Designing a nanobody against a response regulator receiver protein

Target, the response regulator receiver protein (possibly one domain of it): MTAERTVLLVEDNDDLASLYRRYLDGEYRVRSARTGREAIRKATPAVDLVVLDHKLPDMLGTDIHDQFRTSGLTTPVVMVSGTDPELLPDSDGIAAWLIKPFYKEELQETVQAVLTAAEPER

Starting nanobody, numbered sequentially along the chain: QVQLVESGGALVQPGGSLRLSCAASGFTYGSGAMRWYRQAPGKEREWVAGITAEDGRKSYEDSVEGRFTISRDDARNTVYLQMNSLKPEDTAVYYCTKLAEGRSRRIYLNYWGQGTQVTVSS

In silico complex, binder last:
Amino acid sequence: MTAERTVLLVEDNDDLASLYRRYLDGEYRVRSARTGREAIRKATPAVDLVVLDHKLPDMLGTDIHDQFRTSGLTTPVVMVSGTDPELLPDSDGIAAWLIKPFYKEELQETVQAVLTAAEPER
Amino acid sequence: QVQLVESGGALVQPGGSLRLSCAASGFTYGSGAMRWYRQAPGKEREWVAGITAEDGRKSYEDSVEGRFTISRDDARNTVYLQMNSLKPEDTAVYYCTKLAEGRSRRIYLNYWGQGTQVTVSS
């Protein structure tokens, strides 16, 4: 049996967090965070991918991503936004953007694509 | 079979010029913003320049503005970085990226090339 992949889901809205967790359950182990500070604490090397809302009560998602890189974490990030990513400040290492509103298949497809691209080839 | 292939990196003297190219192929859906990043030895990767997909709006990191010019050739699916007045601190591997729409207009995937080495040394 292969190890189950772990996704950190960062969303401050409880209803959306529950919905997105339900979209990911069964395929991934899901950890949750409601704020940027909580996300930074929970983003350990055991996390394989972060689904990160761009607007959080305490921080912007791009600022959180910059902090991950500063701490040496290379974990891929799927940024969730209500805004076209072309209009947002560009950030190194964001693997994908997912524009709200979206459904289960779009989240699952995006997470799978990013995780597949992150697998080492040997 | 999506590919980004950078070329044009070379060894050049301070004050010299180089033109980098990034050819994109295999992209089926939509247009996407294209960008240049660089990574110097021992440093974090940093954004250098970008060009938007639809209207060709250009942007630059402060330290290169006035010296570097991004441009594109839509017929060839190629983006260029003209680098003038090169300095030793411009020495880096230069990467091309494309933020491309997925199957859904809600999904944007960020693709990276392999990089091309630019060395500015006397």

All structures and binding effects here are computed predictions, not laboratory measurements.

Q: What do tyrosine in place of Arg106 and glutamate in place of Tyr108 do in the binder's CDR3 loop?

A: The predicted effect is strongly negative. The original residues pair backbone to backbone with target Ile99 and Trp97, respectively, and both rest against Ile99. The candidate cannot be placed reliably on the target, and neither replacement can be blamed alone.

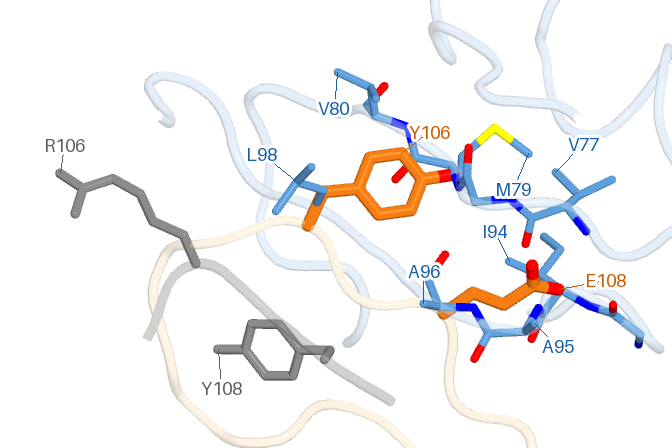
Tyrosine at 106 and glutamate at 108, laid onto the earlier pose near target Ala95 and Leu98, with old side chains gray, new ones orange and target residues blue. Throughout, dashed lines are the polar contacts of just the one model drawn; only those that persist from model to model count as bonds in the text.

Q: What about tryptophan in place of Arg106 alone?

A: This is far inferior to the start by the score, again without a dependable pose. Arginine lies against target Ile99, Phe102 and Glu106 and hydrogen-bonds to the Pro101 backbone. An aromatic ring probably cannot match its flexible, positively charged reach.

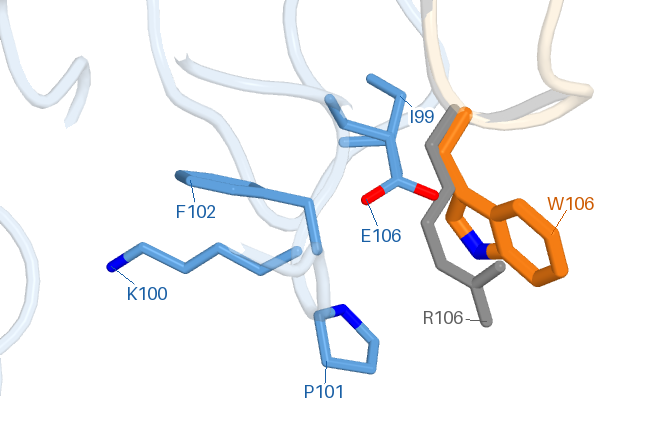
Tryptophan in place of Arg106, with target Ile99, Pro101, Phe102 and Glu106.

Q: How do glycine in place of Ala53 in CDR2 and threonine in place of Asn110 in CDR3 fare?

A: The predicted effect is positive, making this the current lead. Both positions keep their hydrogen bonds, 53 to target Glu86 and 110 to target Ile94 and Ala95, while binder Leu99 gains contact with that glutamate. This candidate does not separate the two contributions.

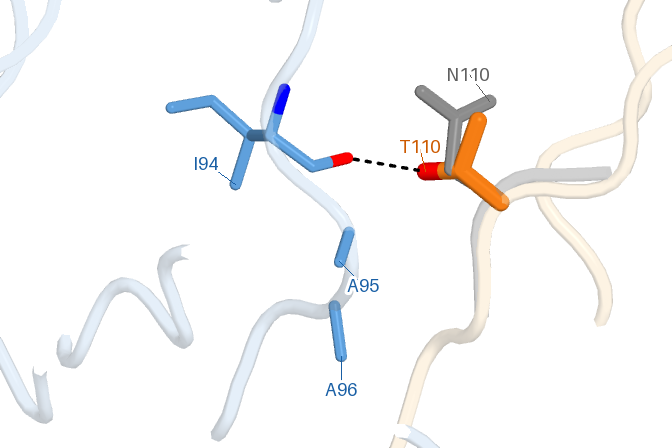
Threonine in place of Asn110, with target Ile94, Ala95 and Ala96.

Q: What follows from tyrosine in place of Arg35 in CDR1?

A: It is inferior to the current lead by the score. Arginine hydrogen-bonds to target Ser91 and the Pro85 backbone, whereas tyrosine only grazes that stretch. A new salt bridge from binder Arg45 to target Asp92 apparently does not compensate.

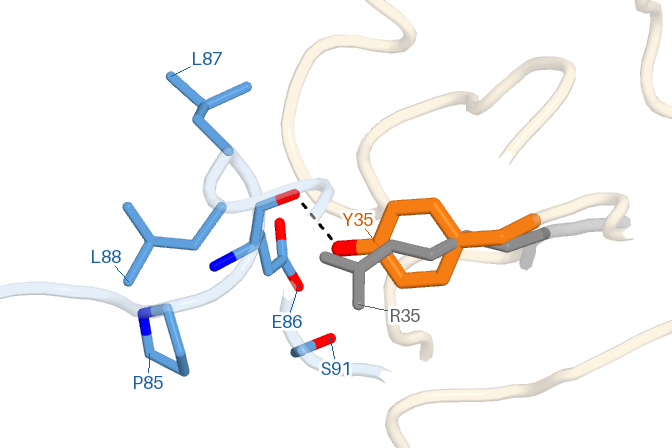
Tyrosine in place of Arg35, with target Pro85, Glu86 and Ser91.

Q: And tyrosine in place of Gly53?

A: A large negative effect is predicted. The backbone bond to target Glu86 survives, but binder Tyr37 and Leu99 lose contacts with target Asp90 and Glu86, respectively. The bulky ring may disturb how the neighboring surface settles.

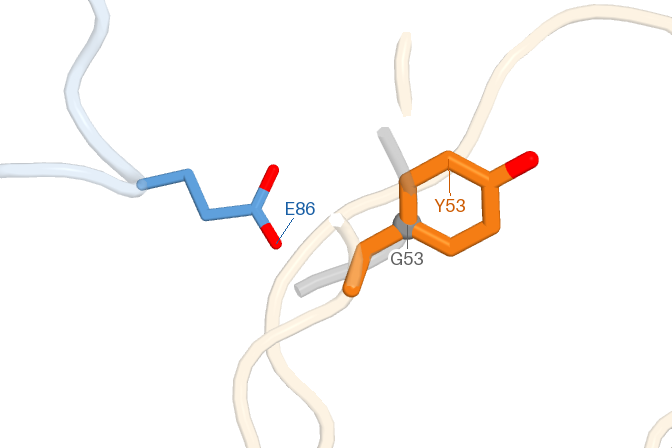
Tyrosine in place of Gly53, with target Glu86.

Q: What comes of asparagine in place of Ser31 in CDR1 and glycine in place of Asp55 in CDR2?

A: The pair is superior by the score and joins the current lead. Neither original residue has a lasting target contact. Asn31 now brushes target Glu86, Gly55 stays clear, and binder Tyr37 gains a hydrogen bond to the target's Ser91 backbone. Shedding negative charge may suit this acidic site, though neither replacement is isolated.

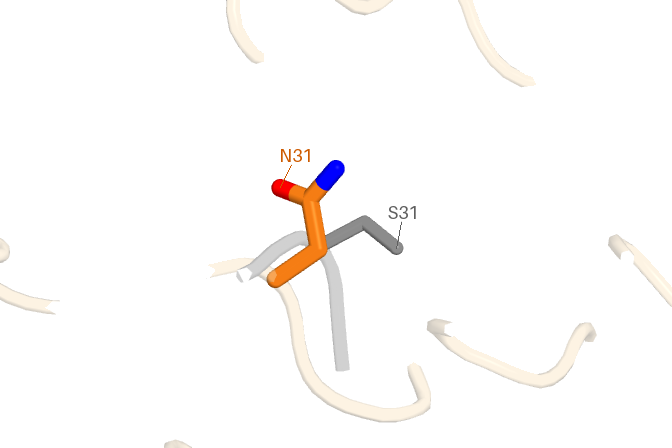
Asparagine in place of Ser31, with no target residue near enough to draw.

Q: How does the binder respond to aspartate in place of Asn31 and leucine in place of Tyr108?

A: The predicted effect is negative. Both positions lose touch with target Glu86, although leucine retains the contacts with target Pro85, Trp97 and Ile99. Charge repulsion, loss of the ring, or both could be responsible.

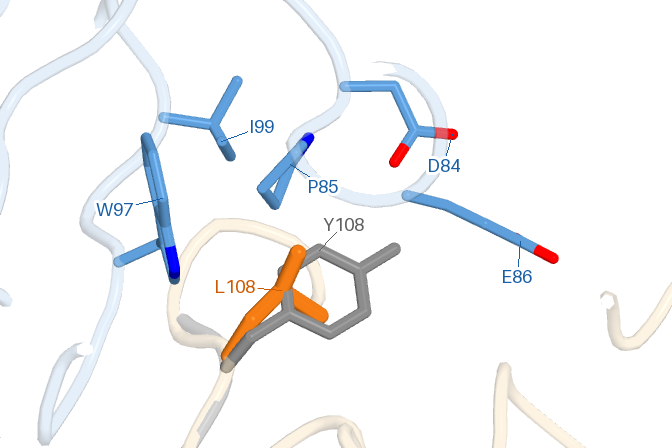
Leucine in place of Tyr108, with target Pro85, Glu86, Trp97 and Ile99.

Q: What happens with asparagine back in place of Thr110?

A: By the score, this is far inferior. Hydrogen bonds to target Ile94 and Ala95 remain, but packing against target Asp92 and Ala95 disappears, and binder Arg35 loses bonds to the target backbone. Threonine's branched shape probably fits more snugly, suggesting that it contributed to the earlier gain.

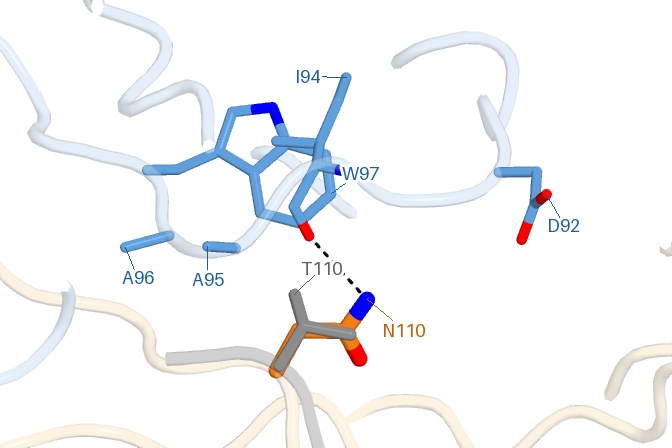
Asparagine in place of Thr110, with target Asp92, Ile94 and Ala95.

Q: What does valine in place of Tyr108 do?

A: Its predicted effect is negative. Valine still touches target Pro85 and pairs with the Trp97 backbone, but no longer reaches target Glu86 or Ile99. It seems too short to cover the surface that tyrosine spans.

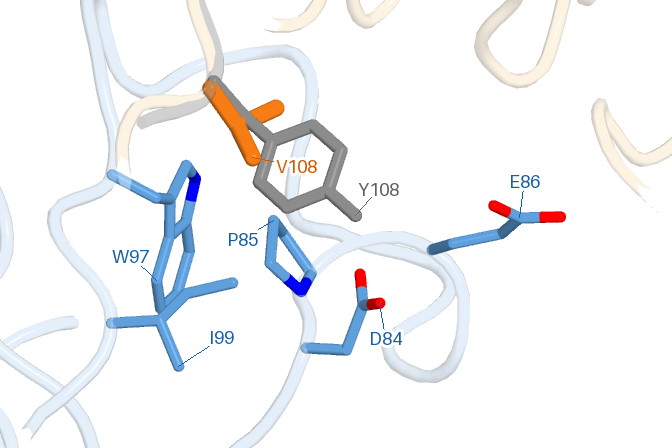
Valine in place of Tyr108, with target Pro85, Glu86, Trp97 and Ile99.

Q: What about lysine in place of Gly32 in CDR1 and arginine in place of Glu54 in CDR2?

A: The candidate is far inferior by the score. Both positions merely skim target Glu86, before and after. Binder Arg35 trades contacts with target Pro85, Leu88 and Pro89 for a salt bridge to Asp90. Simply adding positive charge near an acidic patch appears insufficient.

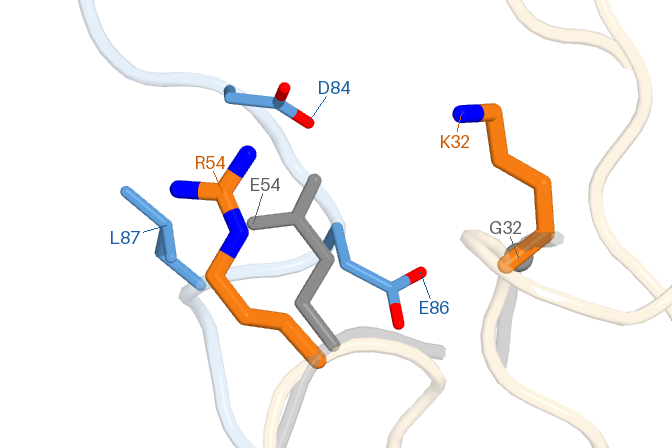
Lysine at 32 and arginine at 54, with the old binder laid onto the new pose near target Asp84, Glu86 and Leu87.

Q: How does lysine in place of Glu101 in CDR3 fare?

A: The predicted effect is positive, and this becomes the current lead. The old glutamate sits near target Glu86, so replacing it probably relieves repulsion, even though lysine makes only light contact. Binder Tyr108 also gains packing and a hydrogen bond with target Asp84.

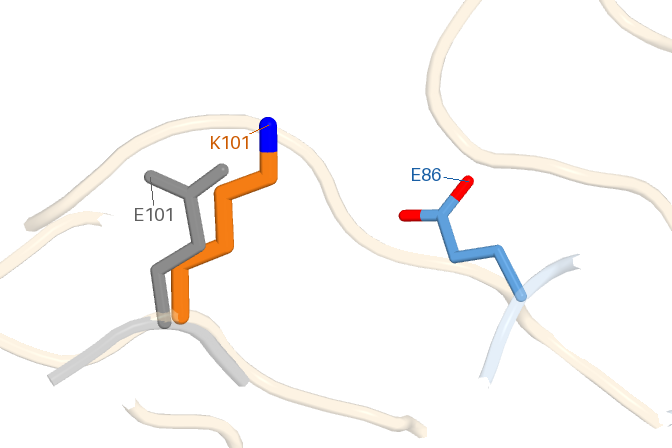
Lysine in place of Glu101, with target Glu86.

Q: What do serine in place of Arg105 and threonine in place of Ile107 do in CDR3?

A: The predicted effect is about neutral, so the current lead stays. Position 105 has no stable target contact either way. Threonine keeps isoleucine's contact with target Glu106 and adds Leu98, suggesting some tolerance here.

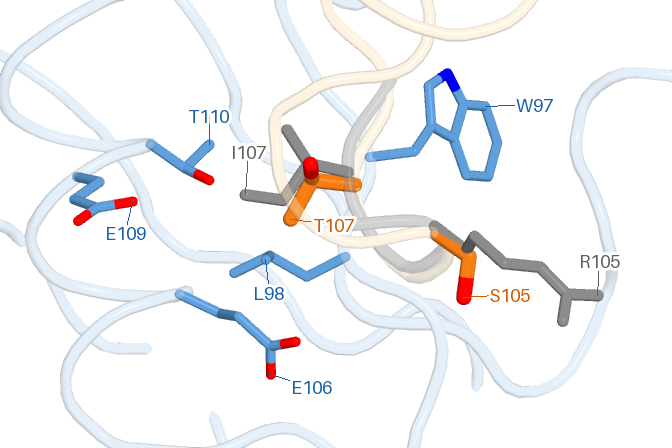
Serine at 105 and threonine at 107, with target Leu98, Glu106 and Glu109.

Q: And histidine in place of Ala33 in CDR1, with methionine in place of Tyr108?

A: The predicted effect is strongly negative. The binder shifts, and position 33 leaves target Glu86 for Asp90. Methionine preserves most of tyrosine's contacts but loses those with target Asp84. Either replacement could contribute.

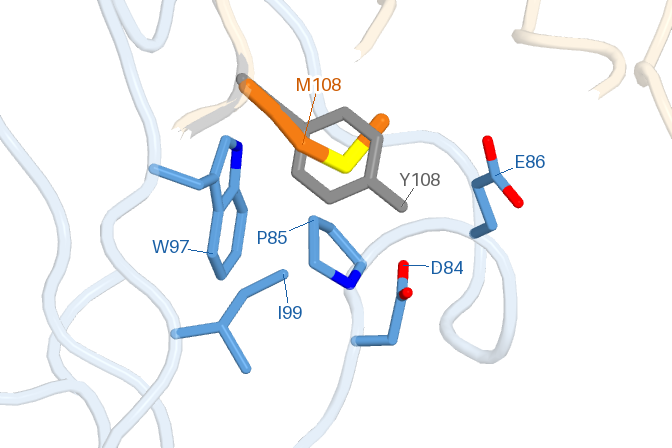
Methionine in place of Tyr108, with target Asp84, Pro85, Glu86 and Ile99.

Q: What follows from tryptophan in place of Ala33 alone?

A: It is far inferior by the score. Alanine's packing and backbone hydrogen bond with target Glu86 give way to contact with Asp90, and binder Arg35 loses its bonds to the target backbone. The pose shifts, as in the histidine candidate, suggesting too little room for a ring.

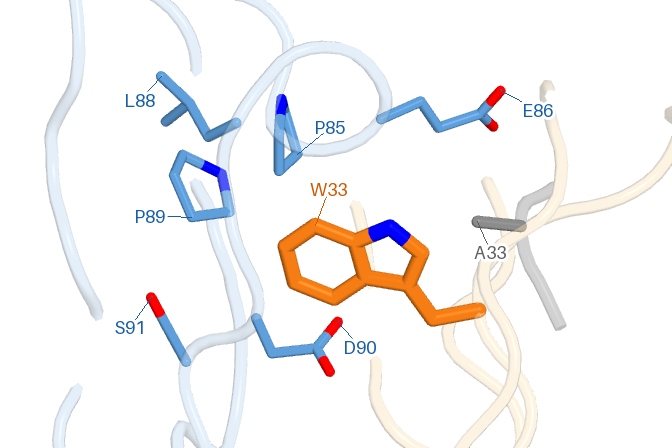
Tryptophan in place of Ala33, with target Glu86, Pro89 and Asp90.

Q: What comes of isoleucine in place of Arg57 in CDR2 and valine in place of Thr110?

A: The predicted effect is negative. Position 57 loses a faint contact with target Leu87. Valine packs against target Ile94 and Ala95 but lacks threonine's hydroxyl, and the hydrogen bond to the Ile94 backbone disappears. That loss is a plausible cause, though the replacements are not separated.

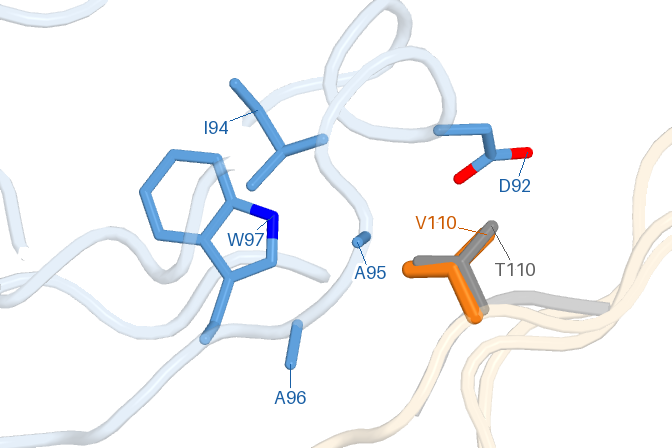
Valine in place of Thr110, with target Asp92, Ile94 and Ala95.

The best design overall is the candidate that introduces Lys101, carrying Asn31, Gly53, Gly55 and Thr110 with it: QVQLVESGGALVQPGGSLRLSCAASGFTYGNGAMRWYRQAPGKEREWVAGITGEGGRKSYEDSVEGRFTISRDDARNTVYLQMNSLKPEDTAVYYCTKLAKGRSRRIYLTYWGQGTQVTVSS

It is far superior to the start by the score, and its interface is predicted with moderate confidence.

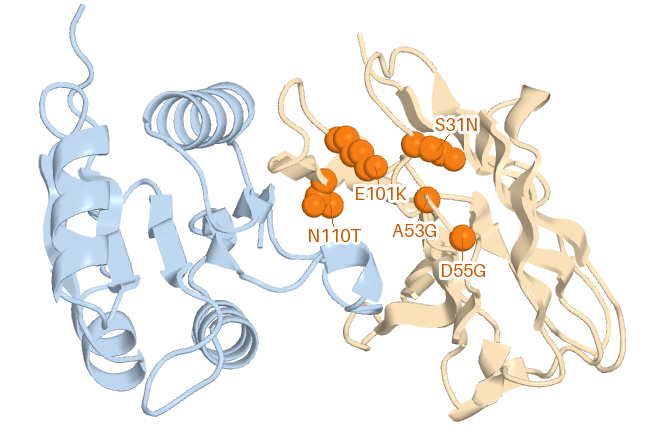
The final complex, with the target pale blue, the binder pale orange and side chains that differ from the start as orange spheres.

The predictions favor a binder whose CDR3 backbone pairs with target Ala95, Trp97 and Ile99. Along that stretch they prefer a long, positive arginine at 106, a broad tyrosine ring with its hydroxyl at 108, and a compact, hydrogen-bonding threonine at 110. Binder Arg35 holds the target segment from Pro85 to Asp92, supported by the framework aromatics Tyr37, Trp47 and Trp112.

Near target Glu86, they favor small residues at binder positions 33 and 53, and lysine over glutamate at 101. They disfavor rings at 33, 35, 53 and 106, a short side chain at 108, asparagine at 110, and long positive side chains added together at 32 and 54.